User: How can a small helical binder grip a surface that mixes greasy aromatic rings with charged arginines and exposed loop backbone? The target is an acylphosphatase from Bacillota.

Target sequence: MDFWERLFARAGRRKPEPSAEAKCAEEWDAELASELSETEREQLKKAGCIRKHIYFSGRVQAVGFRYSALCLAKELQLTGWVKNLTDGRVEAELQGQAKLVDSFVERISQRGRIVVEFVEEEDRELCYEEGFEVR

Starting binder: GRLEKAEKRLDKVYRELEKALDEVEDPRTKKILKKAIEKAKPLGVLLDDMEDVQEAAKKEGEDDEDLEELMEIFKAEFAKLRAAIDRIKAKLAQ

Folding the sequences together gives this model.
């Protein structure tokens, strides 16, 4: 019997089942929350938030890029995602404060054997987003 | 190999945390367990990157320095995760 099993046996507690309605409502709210009104976008833009779609070229695959990106995005409080492309590039979207997005681009090559030779950036519409995803 | 053993260790931690999350009723304890699961996720990403590095080294000849560096990072971060889980267990036993 492991630690958790002993703890529950001592406490006499039963595992509760989540209700289907609560689970459904949370999933629905998450979908709706992904959209921003035009007013909300303008408020975030005035606060200095941007979203960039970025391609990284160079020695960027098989060098720990995705792990480094996840750690750095969390440090810089950025949301978005990162993905390896079949053509050897890394594709990402980054959302957050403009200078922190710039900091990500500058710092991602400072760890390991990552060598960024070229960066292509495009502006994107802001969206409601939590966390940073590795695809 | 070493990569397969690392994956098994992480899988065991995930199963331990998920079982505990299913069994705990206290919302504060659930929040702590969810944070521990979030701290484990970067290690999964690191294992995926290490697999890519291992595959690339096989294709282009040996460049095991990248894999060794990532393995040392994994060991250090896994030790931190294990210690954090042990602290959670100690608090819950009080």
């Amino acid at each position: 019997m492991d630690f958790w099993e002993r703890l529950f046996a001592r406490a006499g507690r039963r595992k509760p089942e989540p209700s289907a309605e609560a689970k459904c409502a949370e999933e629905w709210d998450a979908e709706l929350a992904s959209e921003l009104s035009e007013t909300e976008r303008e408020q975030l833009k005035k606060a200095g938030c941007i979203r960039k779609h970025i391609y990284f070229s160079g020695r960027v695959q098989a060098v720990g890029f995705r792990y480094s990106a996840l750690c750095l995005a969390k440090e810089l409080q950025l949301t978005g995602w990162v993905k390896n492309l079949t053509d050897g590039r890394v594709e990402a979207e980054l959302q957050g404060q403009a200078k922190l997005v710039d900091s990500f681009v500058e710092r991602i090559s400072q760890r390991g054997r990552i060598v960024v030779e070229f960066v292509e950036e495009e502006d994107r519409e802001l969206c409601y987003e939590e966390g940073f995803e590795v695809r | 190999g070493r990569l397969e053993k690392a994956e098994k260790r992480l899988d065991k931690v995930y199963r331990e945390l998920e079982k505990a999350l299913d069994e705990v009723e206290d919302p504060r304890t659930k929040k702590i367990l969810k944070k521990a699961i979030e701290k484990a996720k970067p290690l999964g990403v690191l294992l995926d990157d290490m697999e890519d590095v291992q595959e690339a080294a096989k294709k282009e000849g040996e460049d095991d320095e990248d894999l060794e560096e990532l393995m040392e990072i994994f060991k250090a971060e896994f030790a931190k995760l294990r210690a954090a889980i042990d602290r959670i267990k100690a608090k819950l036993a009080q």

Model: It needs nonpolar side chains against the rings and polar partners for the charges and backbone. All structures and outcomes here come from computation, not measurement. Each mutant changes the binder and is compared with the template, the best design so far.

User: What do E16R, D22N and V24D do?

Model: They are predicted to be harmless. Glu16 hydrogen-bonds to target Trp4, Asp22 grazes target Lys15, and Val24 rests on target Phe8; no replacement keeps a steady contact. The binder shifts, bringing its Glu7 and Leu10 against target Phe3, which may compensate. The template stays.

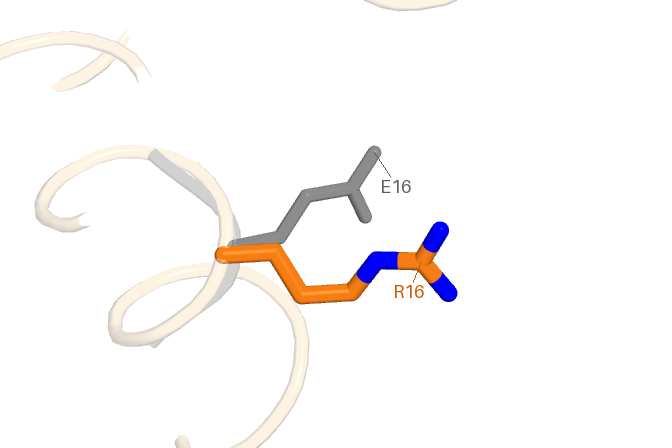
E16R, with the old binder overlaid on the new pose and no target residue near enough to draw; close-ups show old side chains gray, new ones orange and target residues blue. Dashes in these pictures mark polar contacts in a single prediction; the discussion ignores those that don't recur across predictions.

User: And V45A, D52M and E69R?

Model: This mutant comes out behind in the prediction, with no reliable placement. In helix 2, Val45 nestles against target Arg66, Tyr67, Leu70 and Val134, while Asp52 pairs with that arginine. Alanine fills less space, methionine cannot form a salt bridge, and Arg69 puts positive charge near target Arg113. Any could contribute.

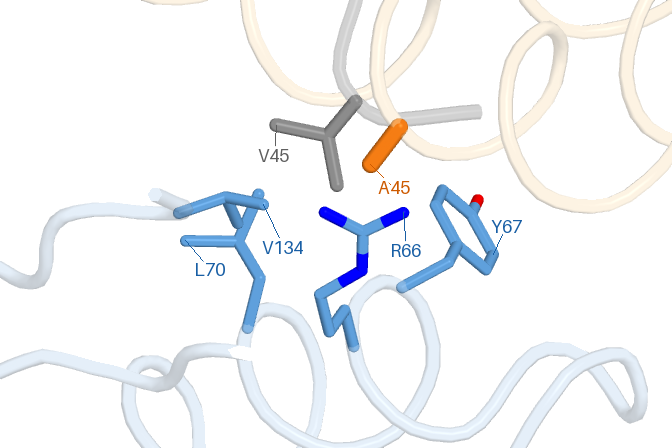
V45A with target Arg66, Tyr67, Leu70 and Val134.

User: What about V24I, D66E and K89A?

Model: Predicted affinity holds steady, so the template stands. Asp66, in helix 3, forms salt bridges with target Arg59 and Arg113; in a shifted pose, the longer glutamate simply lies against target Val63 and Arg113. Ile24 and Ala89 lose their hold on the target's aromatic first helix, apparently at little net cost.

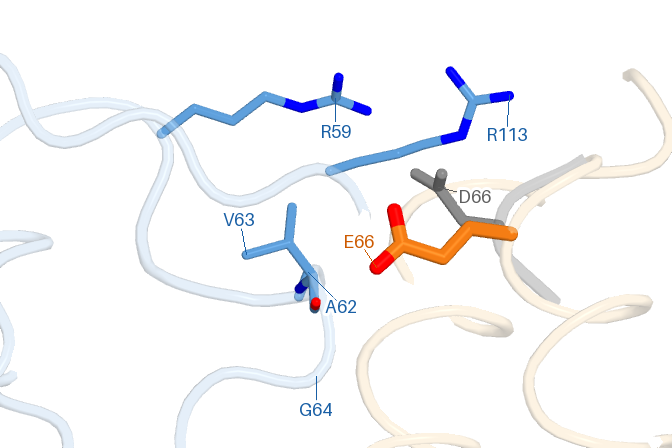
D66E with target Arg59, Ala62, Val63, Gly64 and Arg113.

User: How do V24A, V45I and L46A fare?

Model: They are expected to reduce affinity sharply, and the binding geometry becomes uncertain. In the template, Val45 and Leu46 both touch target Tyr67. Enlarging one and trimming the other may spoil the fit around that ring, though the smaller Ala24 could also matter.

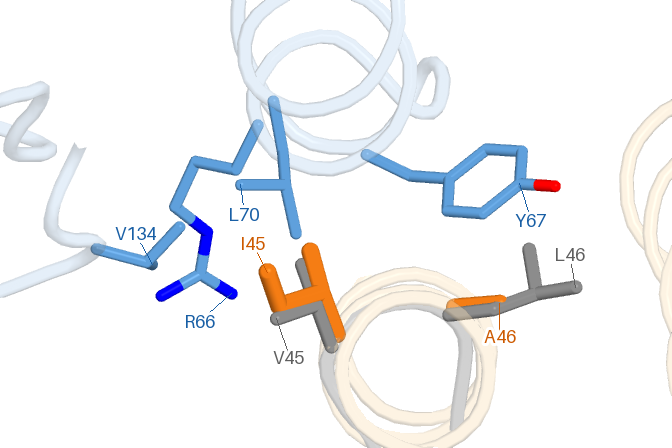
V45I and L46A, overlaid on the template pose, with target Arg66, Tyr67, Leu70 and Val134.

User: D49V with L92K?

Model: The pair is predicted to be very harmful, leaving no convincing pose. Asp49 pairs with target Arg66 and hydrogen-bonds to the backbone of target Tyr67, neither of which a valine side chain can do. Lys92 puts a charge where leucine covers target Trp4 and Leu7. Either mismatch could be responsible.

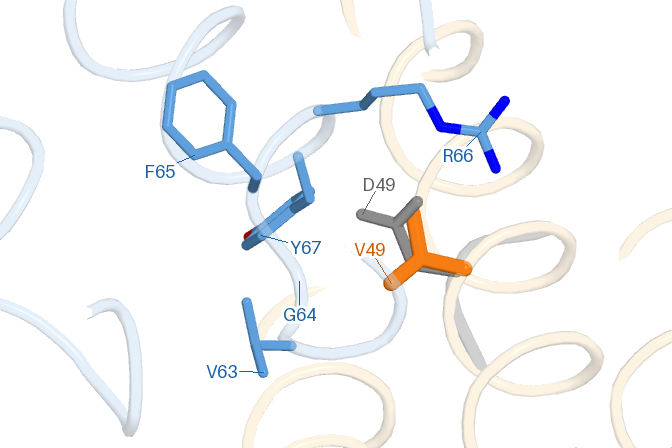
D49V, overlaid on the template pose, with target Val63, Gly64, Phe65, Arg66 and Tyr67.

User: What happens with L33M and L46R?

Model: The prediction puts them far behind, without a dependable structure. Leu33 normally meets target Trp4, and Leu46 target Tyr67. Methionine stays nonpolar, so arginine, which brings positive charge near target Arg66, is the likelier but unproven culprit.

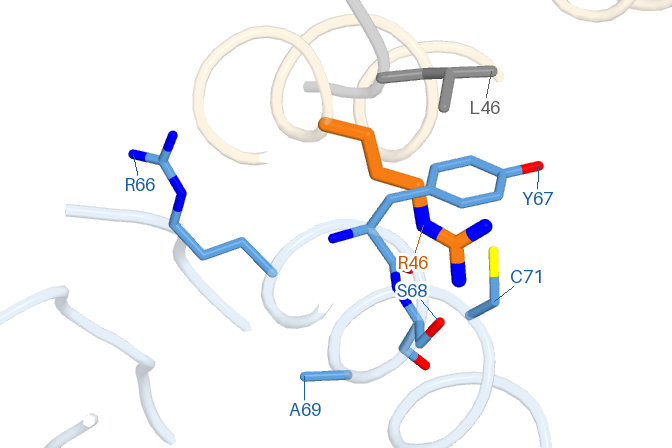
L46R, overlaid on the template pose, with target Arg66, Tyr67, Ser68, Ala69 and Cys71.

User: And L33I, E69K and I88N?

Model: Affinity is expected to fall, and the pose is unresolved. Glu69 only brushes target Gly112, and Ile88 target Trp4, so their contacts explain little. Lysine might repel target Arg113, isoleucine might fit target Trp4 less well than Leu33, or asparagine might loosen the binder's own packing.

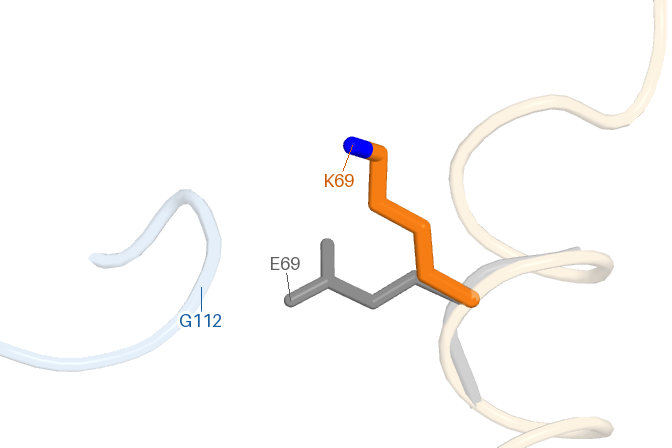
E69K, overlaid on the template pose, with target Gly112.

User: What do E65W and K89F do?

Model: They come out level in the prediction and are not kept. Trp65 gives up glutamate's salt bridge to target Arg113 but still lies against it, as aromatic rings often do with arginine. Phe89 does not maintain lysine's contacts with target Phe3 and Trp4.

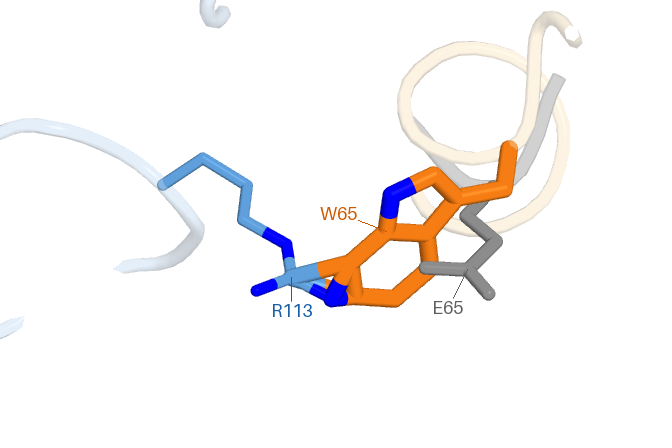
E65W with target Arg113.

User: How about E16D, D52Q and A56I?

Model: These are predicted to be harmful, with no trustworthy pose. The shorter Asp16 may not reach target Trp4, Gln52 lacks the charge that pairs with target Arg66, and Ile56 adds bulk where alanine skims target Ala62. Their effects cannot be separated.

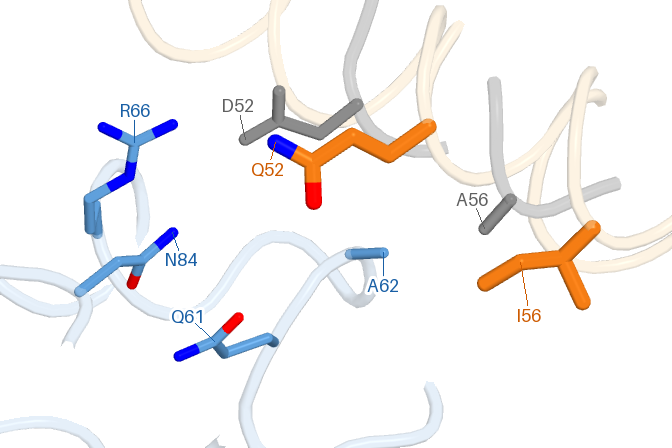
D52Q and A56I with target Gln61, Ala62, Arg66 and Asn84.

User: V24A with E25K?

Model: Both together are predicted to be harmless, leaving the template in place. In this binder loop, Ala24 still reaches target Phe8, while Lys25 loses glutamate's contact with target Pro16. That tolerance suggests V45I and L46A account for the earlier loss alongside V24A.

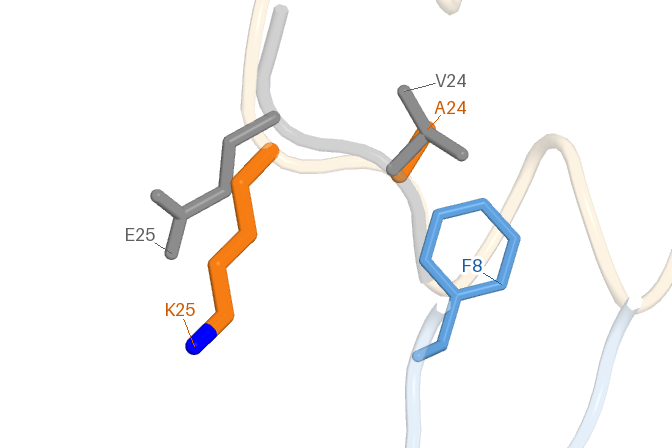
E25K and V24A with target Phe8, the old binder overlaid on the new pose.

User: What about V53A and E69Y?

Model: They are expected to enhance affinity greatly, and this mutant becomes the template. Where glutamate hardly reaches target Gly112, Tyr69 lies against both Gly112 and Arg113, a good setting for a flat ring. Ala53 draws back from target Ala62. As the pose shifts, binder Asp49 trades its hydrogen bond to target Tyr67 for bonds to the backbone of target Gly64 and Phe65. The smaller alanine may allow this reseating, but neither change earns the credit alone.

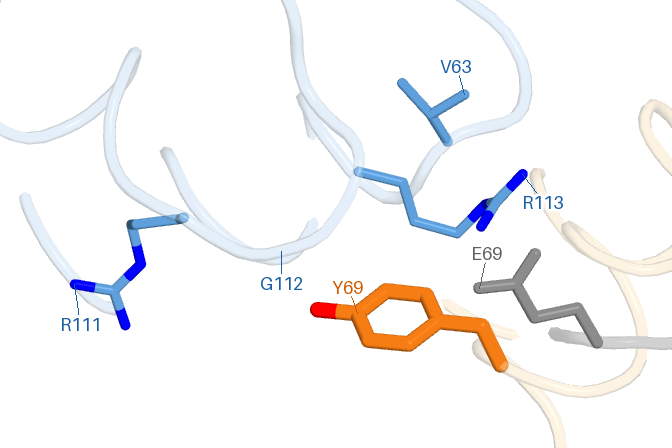
E69Y with target Val63, Arg111, Gly112 and Arg113.

User: And E23L, P42A and L70M?

Model: This mutant comes out ahead in the prediction and is the new template. Glu23 touches target Phe8, whereas Leu23 covers both Trp4 and Phe8, plausibly a better match for those rings. Ala42 keeps proline's contact with target Tyr67 but not target Leu70, and Met70 settles onto target Val63, which leucine only grazes. The gain comes despite a shift in which binder Asp52 loses its salt bridge to target Arg66.

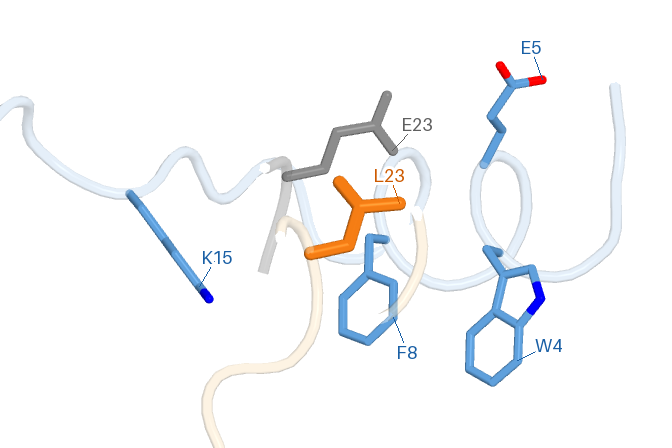
E23L with target Trp4, Glu5, Phe8 and Lys15.

User: What do L46K, D66S and Y69Q do?

Model: A large drop in affinity is expected, with no credible pose. Lysine replaces the nonpolar partner of target Tyr67, serine cannot form salt bridges to target Arg59 and Arg113, and glutamine offers no ring to target Gly112 and Arg113. The damage may be shared.

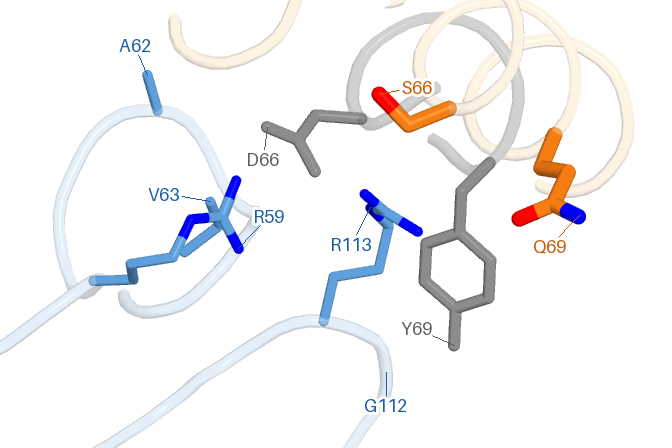
D66S and Y69Q, overlaid on the template pose, with target Arg59, Ala62, Val63, Gly112 and Arg113.

User: L46V with E65Q?

Model: They fall far behind in the prediction. Val46 still touches target Tyr67, and Gln65 exchanges a salt bridge to target Arg113 for a hydrogen bond. Binder Asp52 regains target Arg66, but Asp49 loses its packing against target Gly64 and its bond to the Phe65 backbone. Since an earlier template tolerates uncharged Trp65, the shorter valine may be unseating helix 2, though the contacts hardly explain so large a loss.

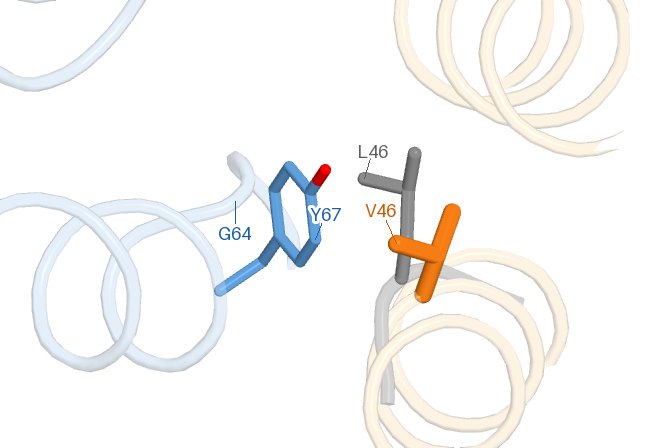
L46V with target Gly64 and Tyr67.

User: How do D49S, D52W and I73F fare?

Model: They are predicted to be severely harmful, and no placement is reliable. Serine cannot match aspartate's combination of backbone hydrogen bonds and a salt bridge to target Arg66. Trp52 and Phe73 may also crowd target Ala62 and Tyr67, which the smaller originals already touch.

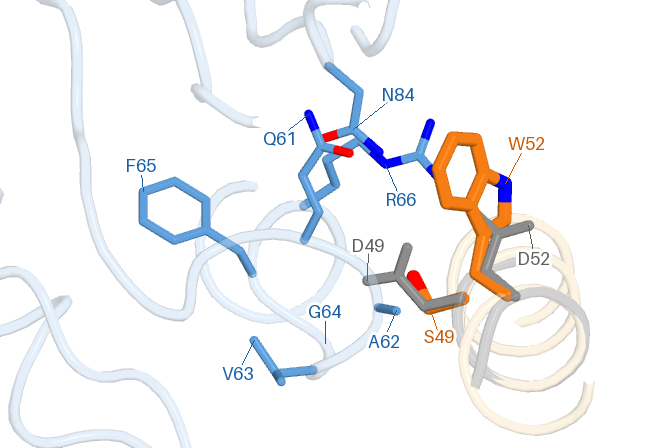
D49S and D52W, overlaid on the template pose, with target Gln61, Ala62, Val63, Gly64, Phe65, Arg66 and Asn84.

User: What about L23E, A53V and Y69E?

Model: These are expected to reduce affinity greatly, leaving the pose in doubt. All restore starting residues: glutamates replace the leucine on target Trp4 and Phe8 and the tyrosine on target Gly112 and Arg113, while valine returns beside target Ala62. This supports their value as a group; Ala42 and Met70 evidently do not suffice.

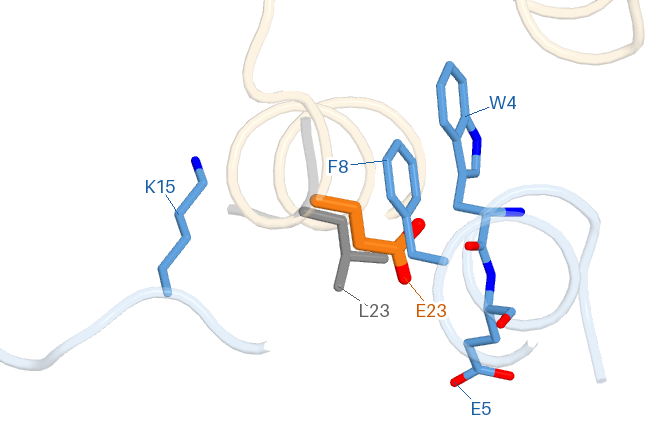
L23E, overlaid on the template pose, with target Trp4, Glu5, Phe8 and Lys15.

User: And V24F, D49V and D66N?

Model: The mutant comes out well behind in the prediction, without a settled pose. It removes the acids facing target Arg59, Arg66 and Arg113, and Val49 cannot hydrogen-bond through its side chain to the target backbone. Phe24 may also be too large where valine meets target Trp4 and Phe8.

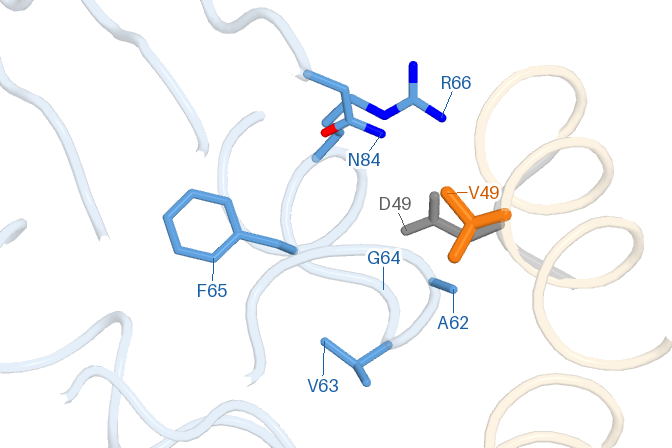
D49V, overlaid on the template pose, with target Ala62, Val63, Gly64, Phe65, Arg66 and Asn84.

User: Which design is best overall?

Model: The template carrying E23L, P42A, V53A, E69Y and L70M, which is confidently modelled and predicted to be far ahead of the start.

Final binder: GRLEKAEKRLDKVYRELEKALDLVEDPRTKKILKKAIEKAKALGVLLDDMEDAQEAAKKEGEDDEDLEYMMEIFKAEFAKLRAAIDRIKAKLAQ

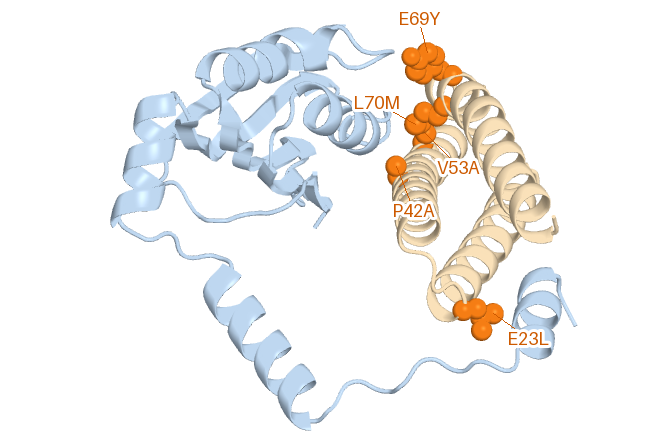
The final complex, with the target pale blue, the binder pale orange and side chains that differ from the start as orange spheres.

User: So what does this target want from a binder?

Model: The predictions favor aspartate at binder position 49, engaging target Arg66 and the backbone of Gly64 and Phe65, with Val45 and Leu46 packed alongside. They favor tyrosine at 69 against target Gly112 and Arg113, together with a small residue at 53, and an acid at 66 near target Arg59 and Arg113. Leucines at 23, 33 and 92 suit the area around target Trp4. Binder positions 24, 25 and 89 look more forgiving.

They disfavor removing the acid at 49 or 66, replacing Asp52, resizing Val45, shrinking or charging Leu46, and placing a positive charge at 69. Because every mutant combines changes, these preferences for individual positions remain inferences.